# Side-chain swaps in a minibinder against a Clostridioides difficile methyltransferase

The target, a class I SAM-dependent methyltransferase or possibly one domain of it: MKSILCQINKQPVKAKYTSDELECFLDTIEYNVGDKILLVGHIGNLGKRLRGLGTSVTILENSNYEDVCYSLVYNENCNVVKGKLEFLPFDDNQFNKIIIVDQFNVITDCEKASSEIQRVLKGNGEVILEDLNLKI

The starting binder, 78 residues long: SRYNAANYGEELGIEDEEELREFGRVVIEFIRERISDPGDLRRLDELERRLNEARSYEEVRAVVRELLALMRARLGNQ

Folding the sequences together gives this model.
């Protein structure tokens, strides 16, 4: 995990996601009803869609309050929290799945971010890294 | 643990009065950029005036709550 985050090059600002792209991404996610999911970043209404599948979704919005406003509007019923990957405001072993989409430009300390992700991830949990901006 | 305020933005861990006021200003601009109804814009202007005039954390919080309710009511159906 540390090596993946530390090897990721920074990317351009993200483009708008189409409904088809989001649906294709959702189809790739293996989940169980009742899974606790941490969604890192602002990617349309993905949190609302995951919530609709029977999961519990927390959205970590990174550095600005405009992103918080977006998720409060478009990801209804998700738990929206402002924070950074390098200092996650969660207890140890909370999440079955952590989904990180298009966050490469906002990670400032990849080793600290990796340590925090491992800390809050349950023992058999998984991390999904996806860069939808590269699919333009 | 308790998540009773996080989904509504009002307790995003903002304990400083001036930081909460700045969040309120961001909410105002977020709404302003996305609505055109003159009645809603007048309501938003009134809320902005109240935000600027608020003199305590609790007064600022009350205005931010109203701003978030307006945001949800007008933008949540997009």
């Amino acid at each position: 995990m540390k090596s993946i985050l530390c090897q990721i090059n920074k990317q351009p600002v993200k483009a708008k996601y189409t409904s088809d792209e989001l649906e294709c991404f959702l189809d790739t996610i293996e989940y169980n009803v009742g899974d606790k999911i941490l969604l890192v970043g602002h990617i349309g209404n993905l949190g609302k869609r995951l919530r609709g599948l029977g999961t519990s979704v927390t959205i970590l919005e990174n550095s600005n309050y405009e992103d918080v406003c977006y998720s409060l509007v478009y990801n209804e019923n998700c738990n929206v929290v402002k924070g950074k990957l390098e200092f996650l405001p969660f207890d140890d072993n909370q999440f079955n799945k952590i989904i990180i989409v298009d966050q490469f430009n906002v990670i400032t300390d990849c080793e600290k971010a990796s340590s925090e992700i491992q800390r809050v991830l349950k023992g058999n949990g998984e991390v999904i890294l996806e860069d939808l901006n590269l699919k333009i | 643990s308790r998540y009773n305020a996080a989904n509504y933005g009002e307790e995003l861990g903002i304990e400083d009065e001036e930081e909460l006021r700045e969040f309120g200003r961001v909410v105002i601009e977020f709404i302003r950029e996305r609505i055109s109804d003159p009645g809603d814009l007048r309501r938003l202007d009134e809320l902005e005036r109240r935000l600027n005039e608020a003199r305590s954390y609790e007064e600022v919080r009350a205005v931010v709550r109203e701003l978030l309710a307006l945001m949800r009511a007008r933008l949540g159906n997009q």

The site centres on a helical stretch of the target that displays Y65, E66, V68, C69, Y70, L72 and V73. The binder meets it with helix 1, helix 3 and loop residues near its N-terminus. Every structure and every change in binding described here is computed, not measured.

Each variant is compared with the working design, meaning the best one so far.

## M to G at position 71

What happens to predicted affinity when M to G at position 71 is introduced into the binder?

Result: Affinity rises. In helix 3, M71 lies against target C69, L72 and V73, whereas glycine only grazes V73. The binder shifts: its F23 gains target C69 and L72, and its F30 trades target E66 for V73. Removing the side chain probably lets these rings settle onto the hydrophobic surface. This variant becomes the working design.

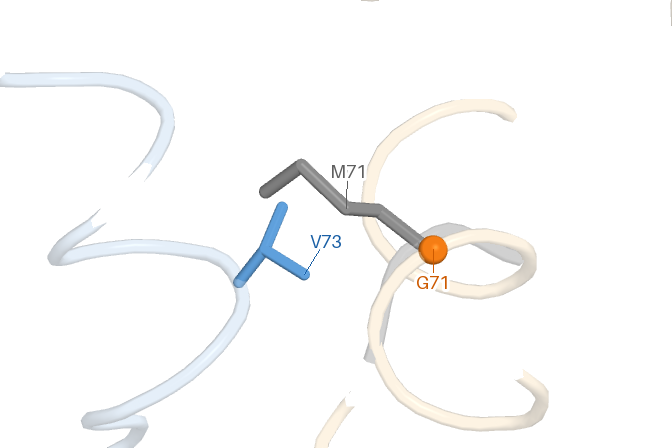
M to G at position 71 beside target V73, with the old binder laid onto the new pose; in close-ups the old side chain is gray, the new one orange and the target's residues blue. Throughout, dashed lines are the polar contacts of just the one model drawn; the text follows the consensus of the predictions, so the two can differ.

## L to I at position 75

Where does the variant with L to I at position 75 stand relative to the working design in predicted binding?

Result: Level with it. Both side chains rest on target V73 and Y74 from helix 3, so branching seems to matter little here. A salt bridge from binder R72 to target E76 disappears at no evident cost. The swap is not kept.

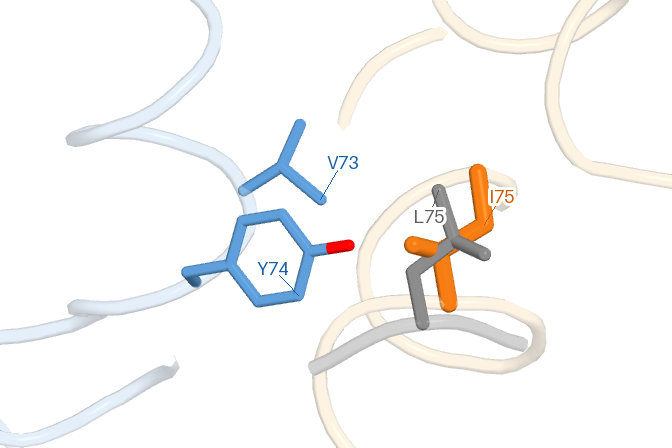
L to I at position 75, with target V73 and Y74.

## Y to F at position 3, G to Q at position 71

Should Y to F at position 3 with G to Q at position 71 be considered a gain-of-binding variant?

Result: No, it loses a great deal of predicted binding. Beforehand, the binder's loop residue Y3 touches target V81 and its G71 skims V73. The variant cannot be placed on the target with confidence, so its contacts are unknown. Glutamine may crowd the space that glycine opens, but the lost hydroxyl at position 3 could also matter.

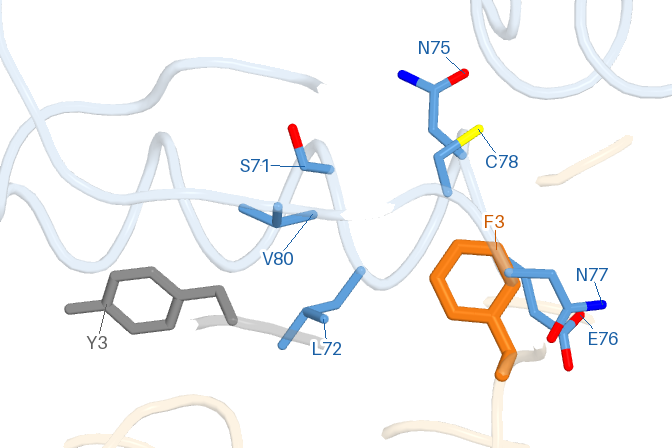
Y to F at position 3, with the variant laid onto the earlier design's pose near target S71, L72, N75 to C78 and V80.

## L to K at position 75

What happens to modelled binding when the binder carries L to K at position 75?

Result: Binding deteriorates sharply. Lysine keeps leucine's contact with target Y74 but gives up V73, and it brings a positive charge close to target K48. The pose moves, breaking links from binder R72, G76 and N77 to target E76, N45 and K48, respectively. Charge repulsion and poorer hydrophobic cover are the likely causes.

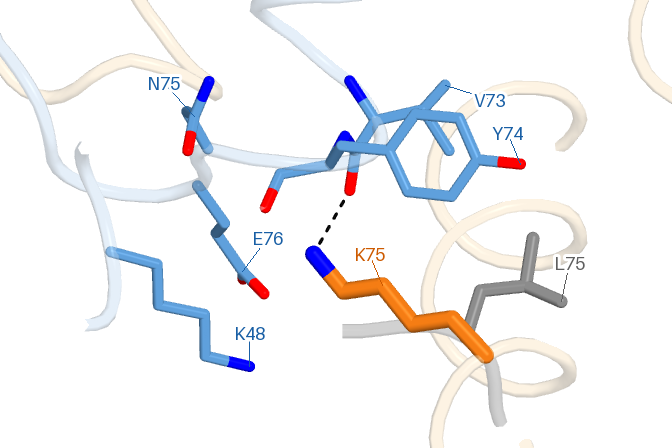
L to K at position 75, with target K48, V73, Y74, N75 and E76.

## G to T at position 71

True or false: compared with the working design, G to T at position 71 changes predicted binding very little.

Result: False; binding deteriorates. Threonine presses on target V73, which glycine hardly reaches, and the backbone hydrogen bond from binder G76 to target N45 is lost. Even a small branched side chain seems to act as a wedge here.

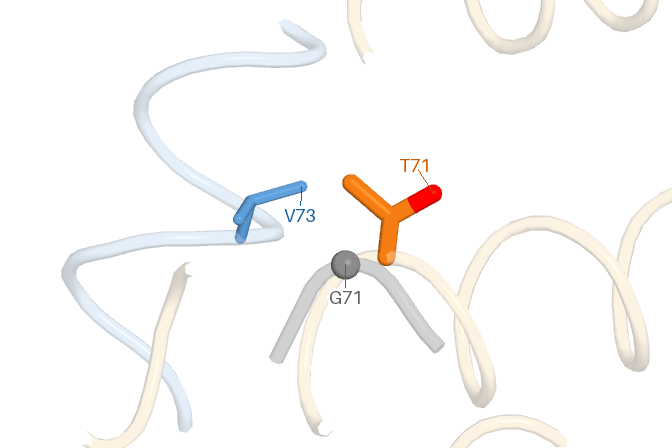
G to T at position 71, with target V73.

## A to Q at position 6

Judge the variant with A to Q at position 6: does predicted binding drop?

Result: No, it holds steady. In the binder's loop, alanine sits against target N77, while glutamine brushes V80, V81 and K82. Binder Y8 gains a backbone hydrogen bond with target V80, and binder E19 loses its packing against target Y65. The loop appears to exchange contacts without net benefit, and alanine stays.

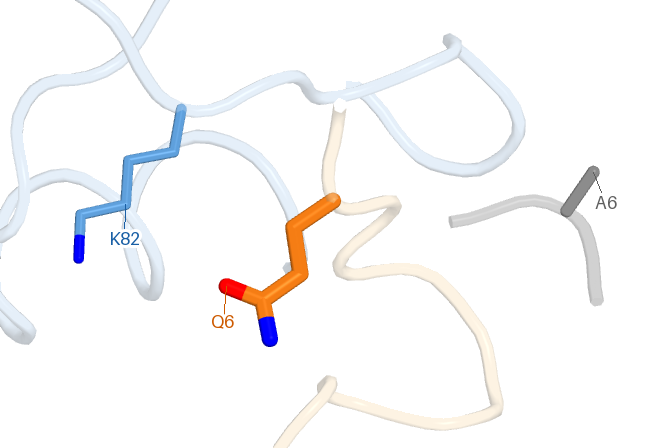
A to Q at position 6 near target K82, with the old binder laid onto the new pose.

## S to T at position 1, L to F at position 68

What happens to predicted affinity when S to T at position 1 and L to F at position 68 are introduced together?

Result: Affinity falls steeply. Neither residue at position 1 holds a lasting contact with the target. In helix 3, L68 meets target L72, and phenylalanine extends to V73 as well. Meanwhile binder F23 loses target L72 and binder E19 loses its packing against Y65. The ring may be displacing helix 1, though this variant cannot separate the two swaps.

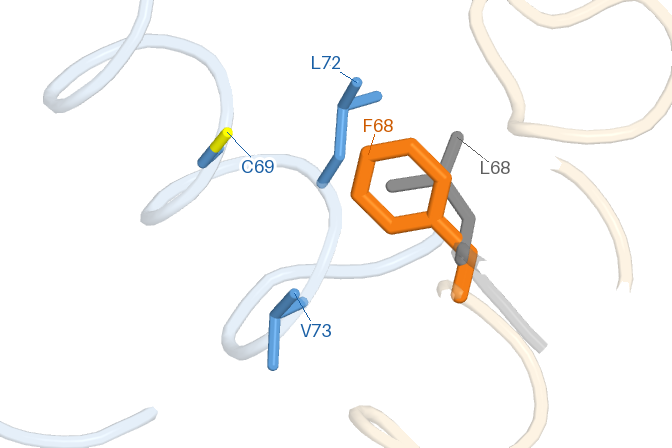
L to F at position 68, with target C69, L72 and V73.

## V to N at position 27

Where does V to N at position 27 place the binder relative to the working design in predicted binding?

Result: Level with it. Asparagine in helix 1 lies against target C69 just as valine does, and binder Y3 picks up target P89. The position apparently tolerates a polar side chain of similar size. The working design is unchanged.

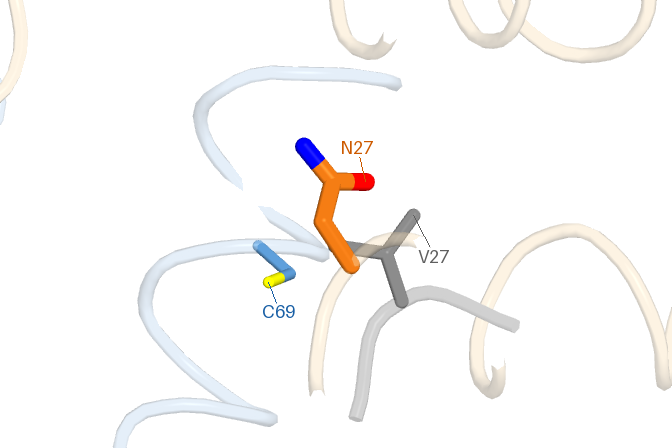
V to N at position 27, with target C69.

## R to L at position 72

Should R to L at position 72 be considered a gain-of-binding variant?

Result: No, it loses predicted binding. From helix 3, arginine hydrogen bonds to the backbone of target L72, lies along V73 and E76, and forms a salt bridge with E76. Leucine retains only the packing against E76. Binder F23 also lets go of target C69 and L72, and binder G76 of target N45. Arginine's reach and hydrogen bonding probably count most, since the salt bridge vanishes harmlessly with L to I at position 75.

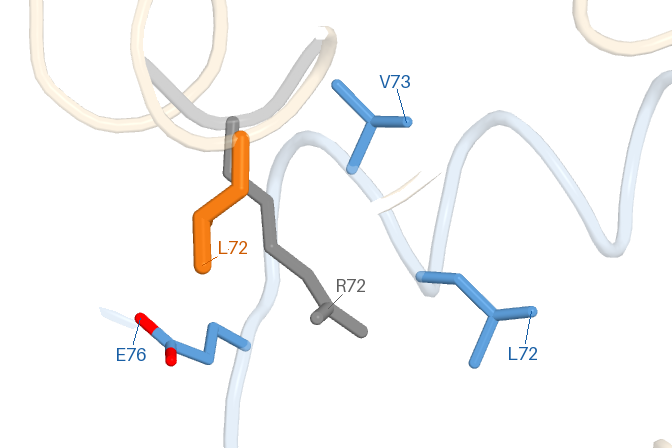
R to L at position 72, with target L72, V73 and E76.

## L to F at position 68

What happens to modelled binding when the binder carries L to F at position 68 alone?

Result: Binding deteriorates. Phenylalanine spreads over target C69, L72 and V73, where leucine meets only L72, and binder G76 gains a backbone hydrogen bond to target K48. Yet in helix 1, E19, F23 and V26 lose packing against target Y65, L72 and E66, respectively. The ring seems to take space at its neighbours' expense. The contacts do not explain why the drop is larger when position 1 also changes.

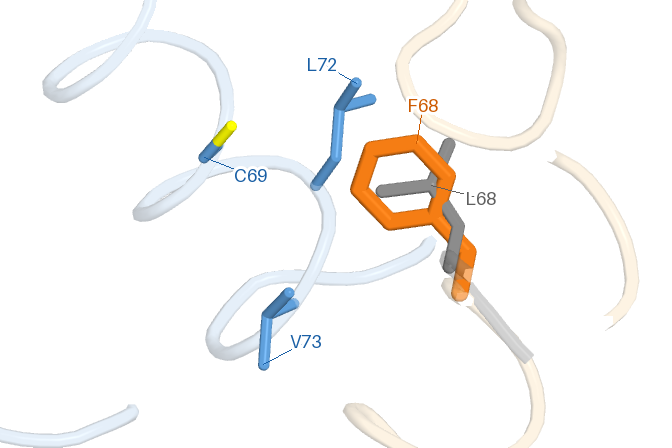
L to F at position 68, with target C69, L72 and V73.

## L to E at position 12, G to A at position 24

True or false: L to E at position 12 with G to A at position 24 changes predicted binding very little.

Result: True. The binder's loop residue L12 touches target L72, but glutamate makes no stable contact, and position 24 in helix 1 makes none before or after. Binder N7 and Y8 gain hydrogen bonds to target N79 and V80, binder F30 regains E66, and binder F23 loses C69. These changes may offset one another. Neither swap is kept.

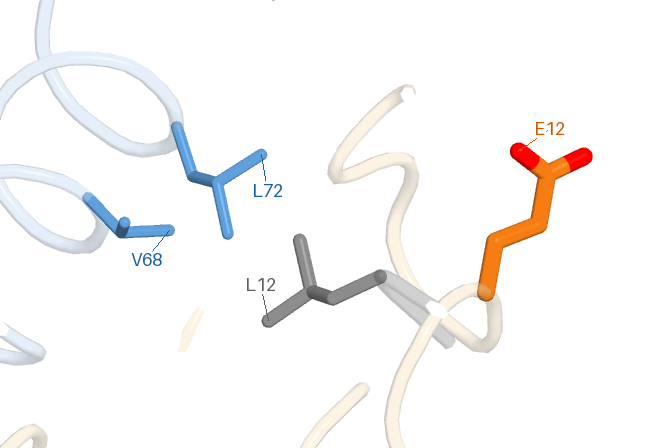
L to E at position 12, with target V68 and L72.

## V to L at position 27, L to I at position 75

Judge the variant with V to L at position 27 and L to I at position 75: does predicted binding drop?

Result: No, it climbs. The partners stay the same: target C69 for position 27, and V73 and Y74 for position 75. Binder E19 loses its packing against target Y65, and the links from binder R72 and G76 to target E76 and N45 lose their salt bridge and hydrogen bond, so the contacts do not explain the gain. The swap at 75 is neutral alone, hinting that leucine fills the space over C69 better, but the pair may work together. Both swaps enter the working design.

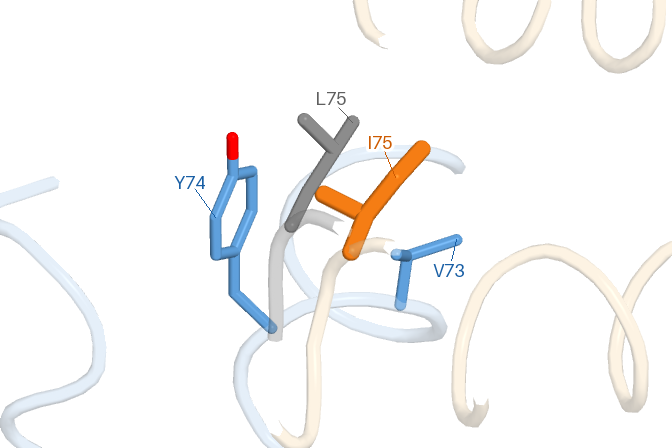
L to I at position 75, with target V73 and Y74.

## F to M at position 23, N to E at position 77

What happens to predicted affinity when F to M at position 23 and N to E at position 77 are introduced?

Result: Affinity falls. Methionine in helix 1 reaches the same target residues as phenylalanine: Y65, V68 and C69. In helix 3, glutamate turns asparagine's hydrogen bond with target K48 into a salt bridge, and binder R72 recovers its bridge to target E76. The contacts give no clear reason for the loss. A flexible methionine may cover the patch less well than a ring, but either swap could be responsible.

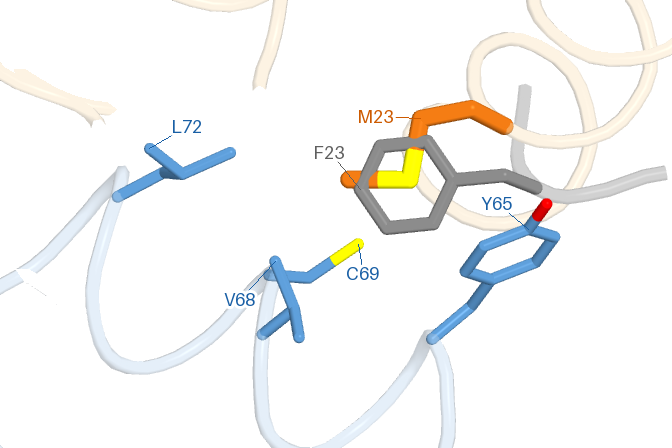
F to M at position 23, with target Y65, V68, C69 and L72.

## L to G at position 12, R to E at position 55

Where does the variant with L to G at position 12 and R to E at position 55 stand in predicted binding?

Result: Level with the working design. Binder L12 now only grazes target L72, and glycine gives up even that. Loop position 55 has no persistent target contact with either charge. Binder A5 gains target P89. Both swapped positions seem peripheral, and the swaps are set aside.

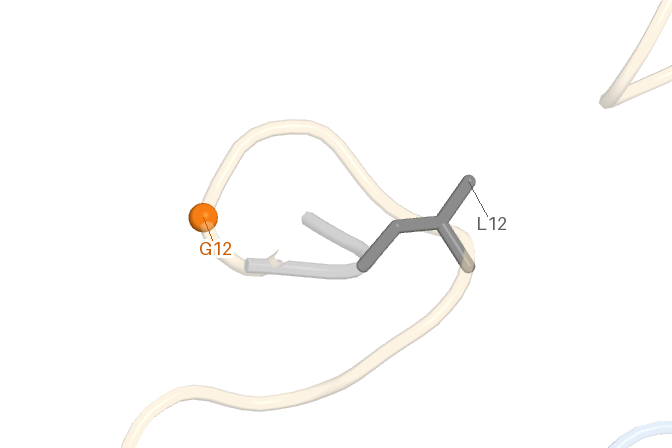
L to G at position 12, with the old binder laid onto the new pose and no target residue close enough to draw.

## E to N at position 11, L to F at position 12

Should E to N at position 11 with L to F at position 12 be considered a gain-of-binding variant?

Result: No, predicted binding is neutral. Loop position 11 forms no regular contact either way. Phenylalanine at 12 leans more fully on target L72 than leucine does, while binder R2 comes near the like-charged target R119. With glutamate, glycine and phenylalanine all appearing in neutral variants, position 12 seems to contribute little. The working design stays as it is.

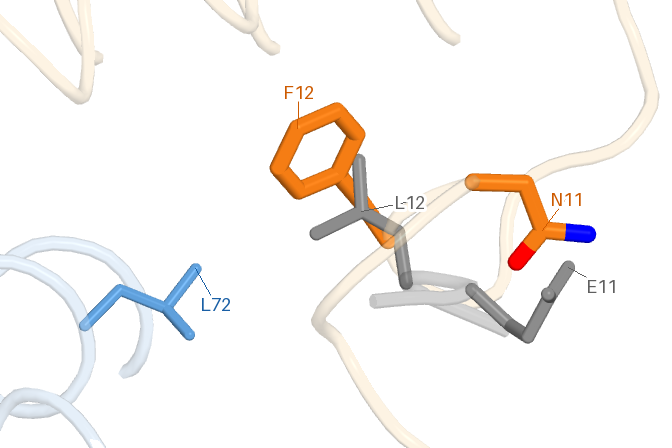
L to F at position 12 and E to N at position 11, with target L72.

## F to L at position 30, R to M at position 72

What happens to modelled binding when the binder carries F to L at position 30 and R to M at position 72?

Result: Binding deteriorates severely. In helix 1, F30 spans target C69, Y70, V73 and Y74; leucine falls short of Y74. Methionine at 72 still touches target E76 but loses V73 and the hydrogen bond to the target L72 backbone. The binder repositions, and new contacts from its Y3 and R34 do not compensate. Both swaps plausibly hurt, though their shares are unknown.

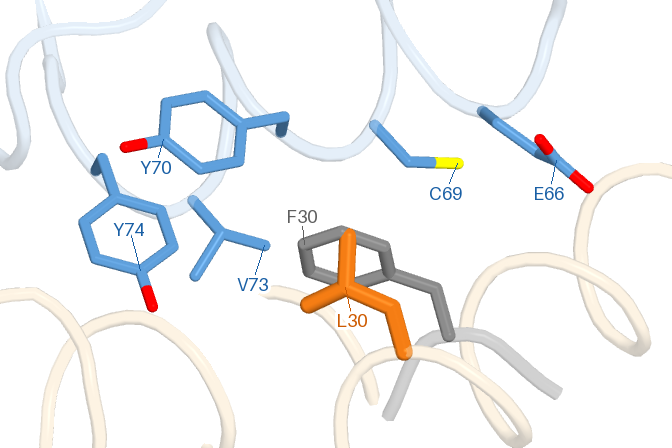
F to L at position 30, with target E66, C69, Y70, V73 and Y74.

## L to F at position 27, G to M at position 71

True or false: L to F at position 27 with G to M at position 71 changes predicted binding very little.

Result: False; binding deteriorates greatly. Phenylalanine keeps leucine's contact with target C69, and methionine bears on target L72 and V73, where glycine leaves room. The pose shifts. Binder R2, A5 and L12 find new partners, but binder I14, F30 and R72 lose target Y65, Y74 and V73, respectively. Bulk at 71 probably props the helices away, and the ring at 27 may add to the crowding.

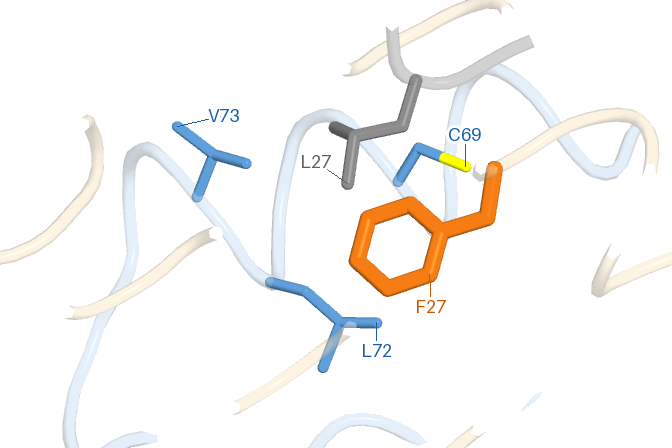
L to F at position 27, with target C69, L72 and V73.

## G to L at position 71, I to L at position 75

Judge the variant with G to L at position 71 and I to L at position 75: does predicted binding drop?

Result: Yes, it drops a long way. Leucine at 71 fills glycine's gap against target L72 and V73. Position 75 loses target Y74 and keeps only a faint touch on V73. As the binder moves, its F23, F30 and L68 lose target C69, Y74 and L72, respectively, and new contacts from its E19, R34 and N77 do not make up for them. Leucine at 75 is tolerated earlier, so position 71 is the likelier cause.

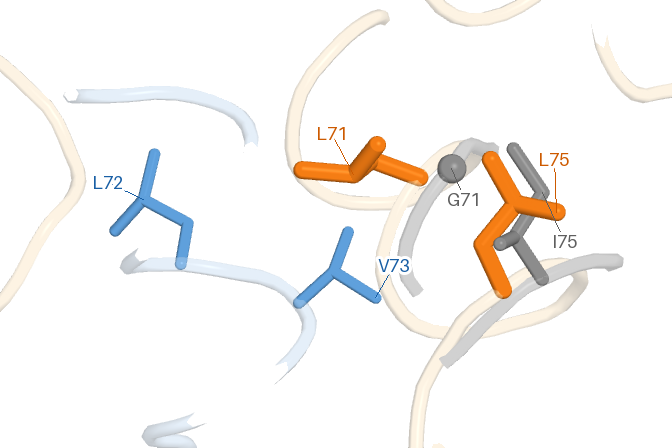
G to L at position 71 and I to L at position 75 near target L72 and V73, with the old binder laid onto the new pose.

## The resulting design

The best design carries V to L at position 27, M to G at position 71 and L to I at position 75. It is predicted to bind far better than the starting binder, and its interface is modelled with confidence.

Its sequence: SRYNAANYGEELGIEDEEELREFGRVLIEFIRERISDPGDLRRLDELERRLNEARSYEEVRAVVRELLALGRARIGNQ

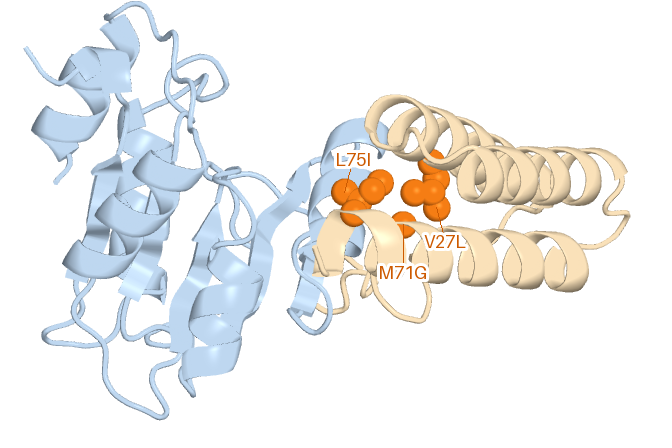
The whole final complex, with the target pale blue, the binder pale orange and the side chains that differ from the start as orange spheres.

## What this target wants from a binder

The predictions favor close hydrophobic cover of the target helix from Y65 to Y74. In binder helix 1, they favor keeping phenylalanine at 23, over target Y65, V68 and C69, and at 30, over C69, Y70, V73 and Y74, although each ring is replaced only alongside another swap. Leucine at 27 covers target C69. Binder I14, E19 and V26 surround target Y65, but their side chains are untested.

In helix 3, the predictions favor glycine at 71, leucine at 68 against target L72, and isoleucine or leucine at 75 against target V73 and Y74. They favor arginine at 72, which can hydrogen bond to the target backbone. Binder G76 and N77 add hydrogen bonds to target K48.

The swaps tried at binder positions 6, 11, 12, 24 and 55 bring no predicted gain. The changes to avoid are added bulk at 71, phenylalanine at 68, a hydrophobic replacement at 72, and a positive charge at 75 beside target K48. An extra contact seems to be a poor trade when it pushes neighbouring side chains off the target helix.